# Mutating a nanobody against a Sphingomonas BLUF protein

The starting design was a 118-residue nanobody, modelled against a BLUF domain-containing protein from Sphingomonas parva. It sat across a helix and a neighbouring strand of the target.

Target sequence: MLSETLLRKRHEGKTRTASGWRRPEEGTTLKTLLFVSASRIERTEEAEQLRAIVAAGRRRNASLGVYSALVAARGHFGEVVDGPEDHVDAVMATIAGDPRHERVKVVLEQTVAGAPPRPGMDLVYSGGSLYVARYITPLIELDRGARDQAELASQLLYMIRELARACPS

Starting nanobody: QVQLVESGGGLVQPGGSLRLSCVASGFTSSFYTDNWFRQAPGKEREFVAGVFNNGGSPYYADSVKGRFTVSRDDAKNTVYLQMNSLKPEDTGVYYCKRSVLNTGRDLWGQGTQVTVSS

Predicted starting complex, target first:
Amino acid sequence: MLSETLLRKRHEGKTRTASGWRRPEEGTTLKTLLFVSASRIERTEEAEQLRAIVAAGRRRNASLGVYSALVAARGHFGEVVDGPEDHVDAVMATIAGDPRHERVKVVLEQTVAGAPPRPGMDLVYSGGSLYVARYITPLIELDRGARDQAELASQLLYMIRELARACPS
Amino acid sequence: QVQLVESGGGLVQPGGSLRLSCVASGFTSSFYTDNWFRQAPGKEREFVAGVFNNGGSPYYADSVKGRFTVSRDDAKNTVYLQMNSLKPEDTGVYYCKRSVLNTGRDLWGQGTQVTVSS
Repeated sequence: MLSETLLRKRHEGKTRTASGWRRPEEGTTLKTLLFVSASRIERTEEAEQLRAIVAAGRRRNASLGVYSALVAARGHFGEVVDGPEDHVDAVMATIAGDPRHERVKVVLEQTVAGAPPRPGMDLVYSGGSLYVARYITPLIELDRGARDQAELASQLLYMIRELARACPS
Repeated sequence: QVQLVESGGGLVQPGGSLRLSCVASGFTSSFYTDNWFRQAPGKEREFVAGVFNNGGSPYYADSVKGRFTVSRDDAKNTVYLQMNSLKPEDTGVYYCKRSVLNTGRDLWGQGTQVTVSS
């Protein structure tokens, strides 16, 4: 089921820029998703598999106008996905089906205003830091509705976006 | 409590069509994705197609684009995979997987066999 009708219903008045309103494609609603997951990648294969994930993600995201930033820490993933709503949703279906991780949990979903992102994908952290992992592990382990989820998700989103700013050219 | 049951597999000639169904029972979440996977003999399970229950366009593996269509019937709590122009390389066991995105729970069906042979 495609969302063409939903896109048409959301066309009105959603664009703006610093020098005046700049329109994205008419009907484009932008979305941010943040998810966490448990990695199924063996440590000895991690570098190769992460390169493959990023390479495939860059191609996919380019064709969909999507940007994503991935953190891999101590057997867990955290990832933000930004772009047009329908395309972010399509990317999430693919991500949820990827066998290199499991227990995918969306911990933040928000509709955003503004310009579409520059498409792409970055691996913004890969390593064994307990400090970095502390942003991810509590979100994976919390049950639905825990009072801290919104605060923890905001902290993780902030960290990922700061790492992404330090990463790309 | 929650079960996914696939059906609709069978033996078909190359160029033929099949429609697979995955019926979910006992499920109460409204935030999930449904994915189809397949596993050929001697190979690893591979992604085929997926769809997000909150809207958005379905996504397909390159090998099936244009030939397969995923759809949902919410009244029957069923997701379908329409497979057209079937090829011998489409042979395998087809599984549905539901990823419950608000909890991180993964649910798998037991699979249904598809055989494409002349």

Both chains are numbered sequentially, without an antibody numbering scheme. All structures and outcomes were computed, not measured, with each effect judged by comparing predicted interfaces.

Along the target's helix, the nanobody's Phe52 rested on Asp89, Thr33 on Ala93 and Ala96, Phe37 on Gly97, and Tyr59 on Thr94 and nearby Arg60. Its Lys97 hydrogen-bonded to the backbone of target Ala96. Its Phe31 and Leu101 lay against the strand, and its Asp106 reached the adjoining loop.

Each variant was built on the best design so far, called the reference, and compared with it.

## Gly50Gln, Gly56Ile and Tyr59Ile

The first variant put glutamine in place of Gly50 and isoleucine in place of both Gly56 and Tyr59, all in CDR2. Gly50 had grazed target Ala93, Gly56 had skimmed Asp86 and Asp89, and Tyr59 had leaned on Arg60 and Thr94.

The modelled interaction got much weaker, with no reliable pose. Crowding at the glycine sites or loss of the aromatic ring could have been responsible.

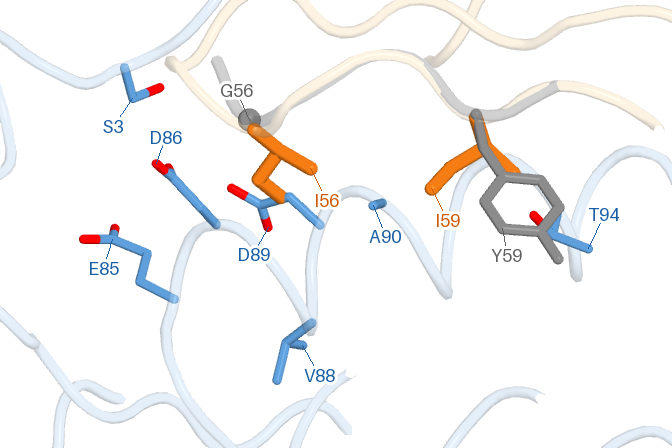
Gly56Ile and Tyr59Ile laid onto the reference pose near target Asp86, Asp89 and Thr94, with old side chains gray, new ones orange and target residues blue. In every panel, a dashed line is a polar contact in that particular model; a bond that most other predictions lack is treated as absent in the text.

## Gly55Ser, Asn102Trp and Gly104Asp

Serine went in place of Gly55, tryptophan in place of Asn102 and aspartate in place of Gly104. The originals had only brushed the target: Gly55 at Asp89, Asn102 at Lys105 and Arg144, and Gly104 along Arg103 to Lys105.

Together they were predicted to impair binding severely. No dependable arrangement emerged, so the contacts could not single out a cause.

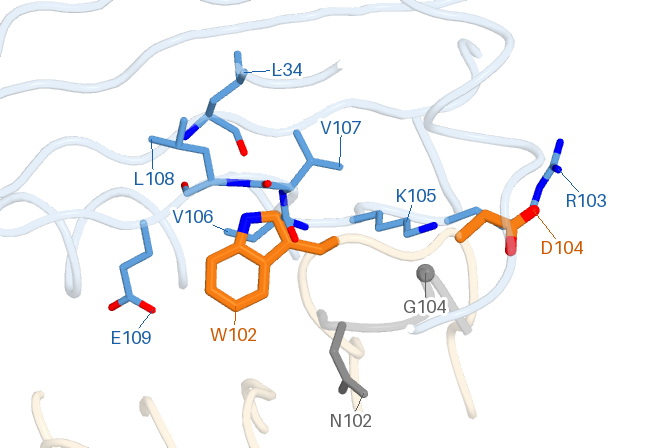
Asn102Trp and Gly104Asp laid onto the reference pose beside target Arg103, Lys105 and Val106.

## Leu101Thr

This variant had threonine in place of Leu101, a CDR3 residue that nestled against target Val104 and Val106 and made a backbone-to-backbone hydrogen bond with the latter.

Predicted binding fell sharply, and the placement became uncertain. Threonine offers the same backbone groups but is shorter and more polar, so the bond probably needed leucine's hydrophobic packing to support it.

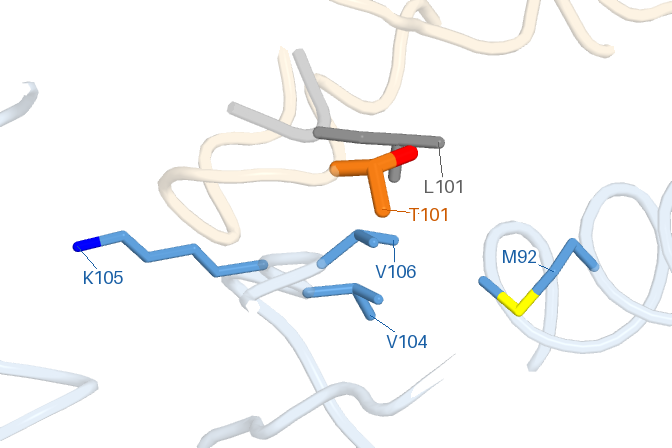
Leu101Thr laid onto the reference pose near target Met92, Val104 and Val106.

## Gly104Ser

Here the only mutation was serine in place of Gly104, which lightly touched target Arg103, Val104 and Lys105.

The modelled interaction became far weaker and lacked a convincing pose. CDR3 may have needed a backbone shape that glycine adopts easily, or there may have been no room for a side chain.

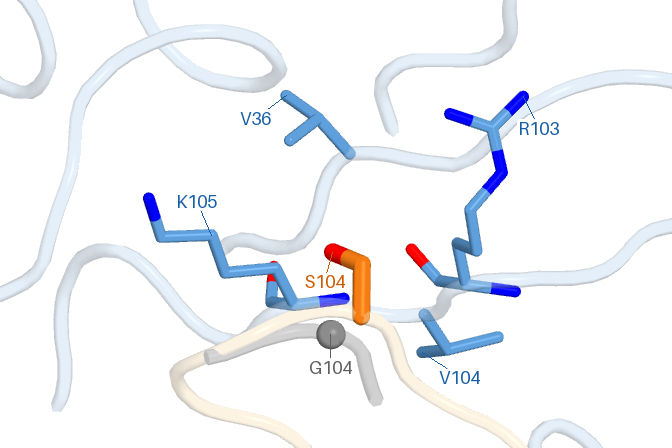
Gly104Ser laid onto the reference pose beside target Arg103, Val104 and Lys105.

## Asn35His, Ser99Lys and Asp106Glu

Next came histidine in place of Asn35, lysine in place of Ser99 and glutamate in place of Asp106. Asn35 had skirted target Ala93, Ala96 and Gly97, Ser99 had grazed Ala96, and Asp106 had hydrogen-bonded to the backbone of Arg103.

The set was predicted to impair binding greatly and gave no trustworthy pose. All three side chains grew, perhaps too much for this close approach.

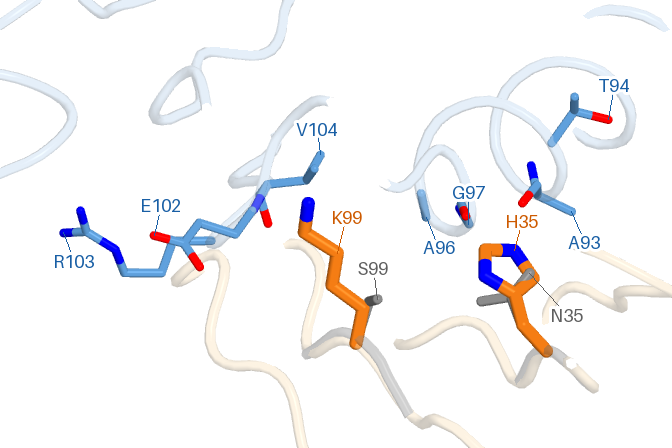
Ser99Lys and Asn35His laid onto the reference pose near target Ala93, Ala96 and Gly97.

## Phe52Ile, Gly56Asp and Tyr59Asp

Isoleucine stood in place of Phe52, and aspartate in place of both Gly56 and Tyr59. Phe52 had rested on target Asp89, Gly56 had lain near Asp86 and Asp89, and Tyr59 had met Arg60 and Thr94.

The interaction weakened drastically in the model, which could not place the nanobody reliably. Adding negative charge near two target aspartates may have hurt, as may removing two rings.

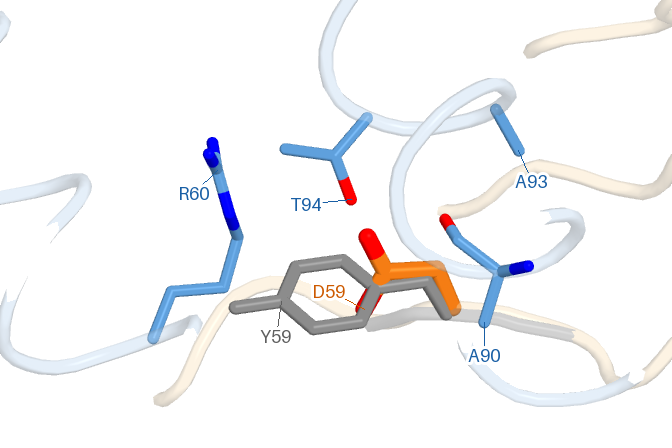
Tyr59Asp laid onto the reference pose near target Arg60, Ala93 and Thr94.

## Ser99Asp

This variant carried aspartate in place of Ser99, which made only a glancing contact with target Ala96.

A large loss of binding was predicted, with no settled pose. Aspartate here, like the earlier lysine, may have put a larger, charged group where it could neither fit nor stay solvated.

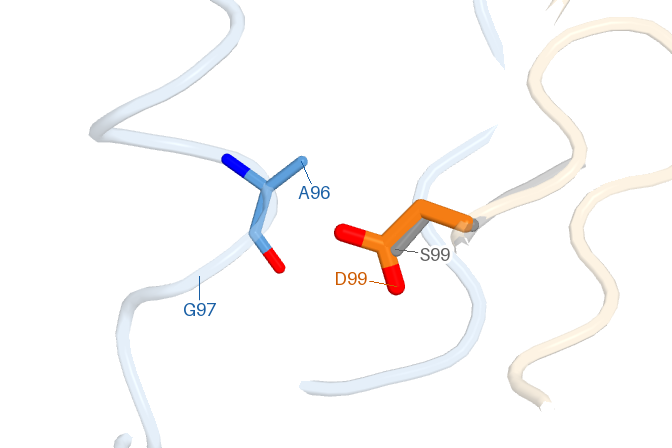
Ser99Asp laid onto the reference pose beside target Ala96 and Gly97.

## Asn54Arg

Arginine was tried in place of Asn54, a CDR2 residue that just reached target Asp89.

The modelled interaction got stronger, and this variant became the reference. Arg54 formed a salt bridge with target Glu109, which apparently outweighed its proximity to the target's positively charged Lys31.

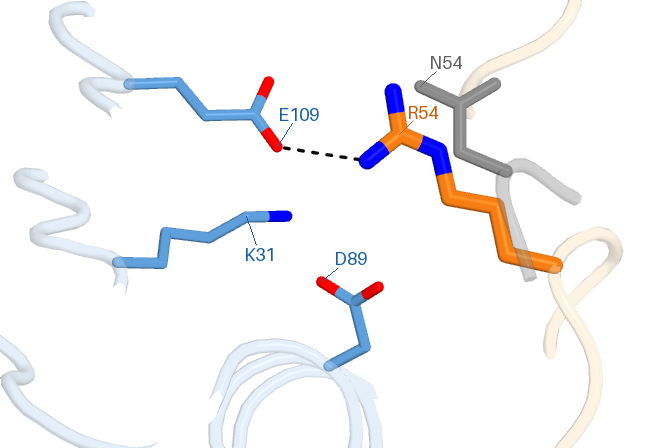
Asn54Arg with target Lys31, Asp89 and Glu109.

## Phe52Leu, Pro58Thr and Asn102Ser

With Arg54 retained, leucine went in place of Phe52, threonine in place of Pro58 and serine in place of Asn102. In the reference, Phe52 lay against target Asp89 and Ala93, Pro58 had no consistent contact, and Asn102 brushed Lys105 and Val106.

The combination was predicted to improve binding greatly and became the new reference. Leu52 still rested on target Asp89, Thr58 had no steady partner, and Ser102 grazed Lys105. The nanobody's unchanged Ser57 now packed against target Ala90. CDR2 may have seated better, but no single mutation could be credited.

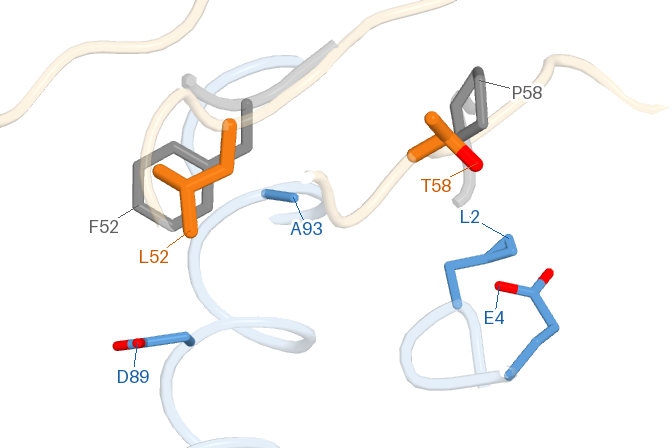
Phe52Leu and Pro58Thr with target Leu2, Glu4, Asp89 and Ala93.

## Thr33Trp, Arg54Gln and Tyr59His

This variant placed tryptophan in place of Thr33, glutamine in place of Arg54 and histidine in place of Tyr59. The old residues had contacted target Ala96, Glu109 and Thr94, respectively.

The modelled interaction was much weaker, and the pose was in doubt. Glutamine could not supply the salt bridge, and tryptophan may have been too bulky against the helix.

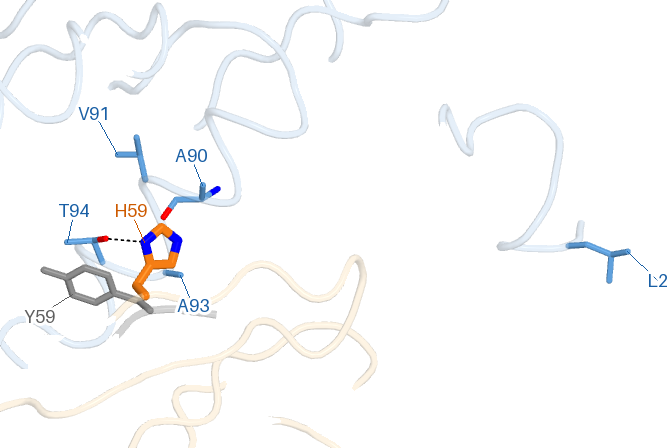
Tyr59His near target Ala90, Ala93 and Thr94.

## Ser57Gly, Thr103Lys and Gly104Arg

The mutations were glycine in place of Ser57, lysine in place of Thr103 and arginine in place of Gly104. Ser57 had sat against target Ala90, Thr103 had skimmed Lys105, and Gly104 had run beside Arg103 to Lys105.

Predicted binding dropped steeply, leaving no credible pose. Losing Gly104 had been costly even alone, and the new positive charges may also have repelled target Arg103 and Lys105.

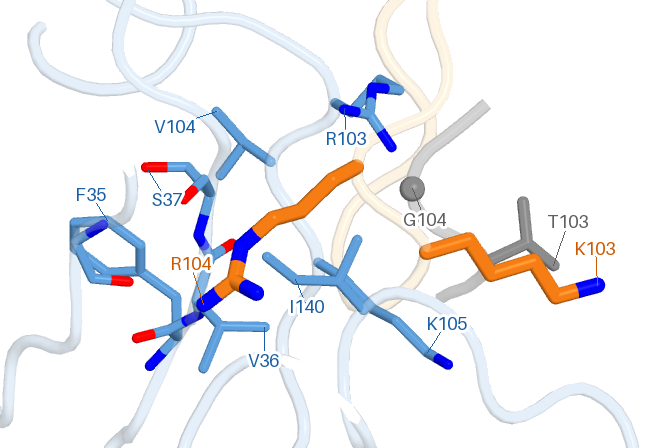
Gly104Arg and Thr103Lys laid onto the reference pose near target Arg103, Val104 and Lys105.

## Thr58Trp

Tryptophan was introduced in place of Thr58, which had no lasting contact with the target.

This was predicted to impair binding. Trp58 found no steady partner either, but the pose shifted. Direct contacts did not explain the loss, which may have reflected a change in loop shape.

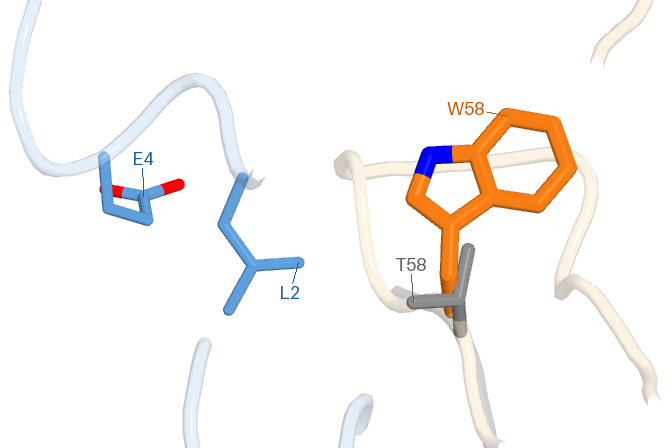
Thr58Trp with target Leu2 and Glu4.

## Arg54Met, Ser57Thr and Tyr59Arg

Methionine went in place of Arg54, threonine in place of Ser57 and arginine in place of Tyr59. The originals had engaged target Glu109, Ala90 and Thr94, respectively.

The modelled interaction got far weaker. Thr57 kept the contact with target Ala90, and Arg59 both packed against and hydrogen-bonded to Thr94, but Met54 had no consistent partner. The missing salt bridge was a likely contributor.

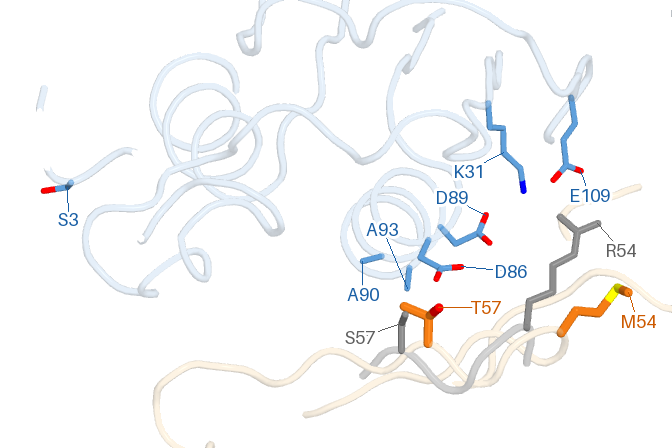
Ser57Thr and Arg54Met with target Lys31, Ala90 and Glu109.

## Arg54Asn

This variant restored asparagine in place of Arg54, which paired with target Glu109 close to Lys31.

The reversal was predicted to impair binding heavily. Asn54 made no steady contact and the pose moved, suggesting that arginine's reach and charge helped anchor the nanobody.

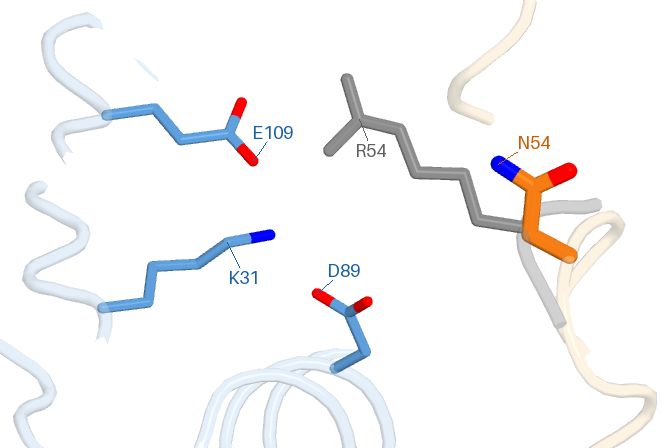
Arg54Asn with target Lys31, Asp89 and Glu109.

## Asn35His, Ser57Phe and Ser102Trp

Histidine stood in place of Asn35, phenylalanine in place of Ser57 and tryptophan in place of Ser102. Asn35 had brushed target Ala96 and Gly97, Ser57 had rested on Ala90, and Ser102 had grazed Lys105.

The modelled interaction became much weaker. Yet His35 packed against target Ala96 and Gly97, Phe57 against Asp86, Asp89 and Ala90, and Trp102 against Val106 and Glu109. The nanobody's Tyr59 also gained packing and a hydrogen bond to the backbone of target Ala93.

Meanwhile, its Phe47 lost target Gly97, and its Asp106 stopped packing against Arg103. The rings may have disturbed the overall fit or shielded acidic groups from water.

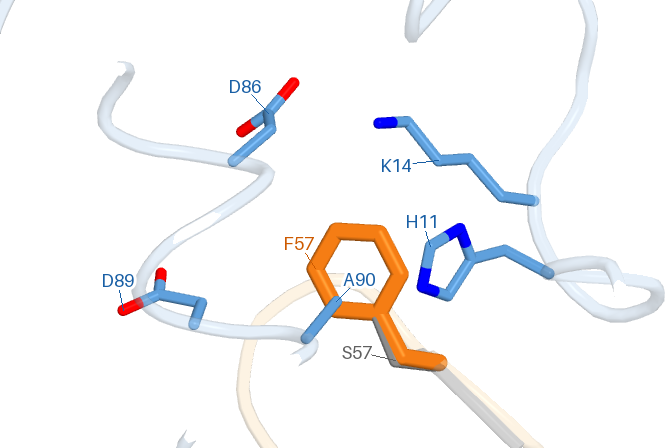
Ser57Phe near target Asp86, Asp89 and Ala90, with the old binder laid onto the new pose.

## What this target wants

The best design carried Phe52Leu, Asn54Arg, Pro58Thr and Asn102Ser. Its modelled interaction was much stronger than the starting design's, and its interface was predicted with confidence.

Final nanobody: QVQLVESGGGLVQPGGSLRLSCVASGFTSSFYTDNWFRQAPGKEREFVAGVLNRGGSTYYADSVKGRFTVSRDDAKNTVYLQMNSLKPEDTGVYYCKRSVLSTGRDLWGQGTQVTVSS

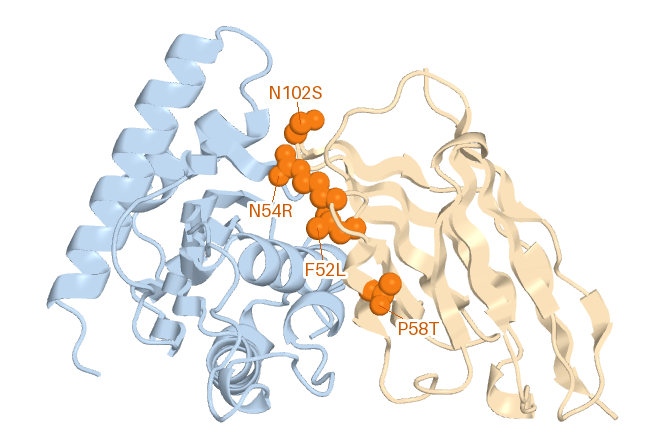
The whole final complex, with the target pale blue, the nanobody pale orange and the side chains that differ from the start as orange spheres.

The predictions favored three features, each tested by a single mutation: a long, positive arginine at nanobody position 54 to reach target Glu109; a hydrophobic leucine at 101 against Val104, with its backbone bonded to Val106; and glycine at 104.

Along the target's helix, the favored design set Leu52 on Asp89, compact Ser57 on Ala90, Tyr59 on Thr94, Thr33 on Ala96 and Phe47 on Gly97. Its Phe31 covered target Val106, and its Asp106 bonded to the backbone of Arg103. These side chains were never varied alone, so their individual importance was less certain.

The predictions argued against charge at nanobody position 99, tryptophan at 58, a neutral residue at 54, and filling several lightly touching sites with large rings. They favored a close fit, anchored by a salt bridge and a backbone pairing, over simply adding contacts.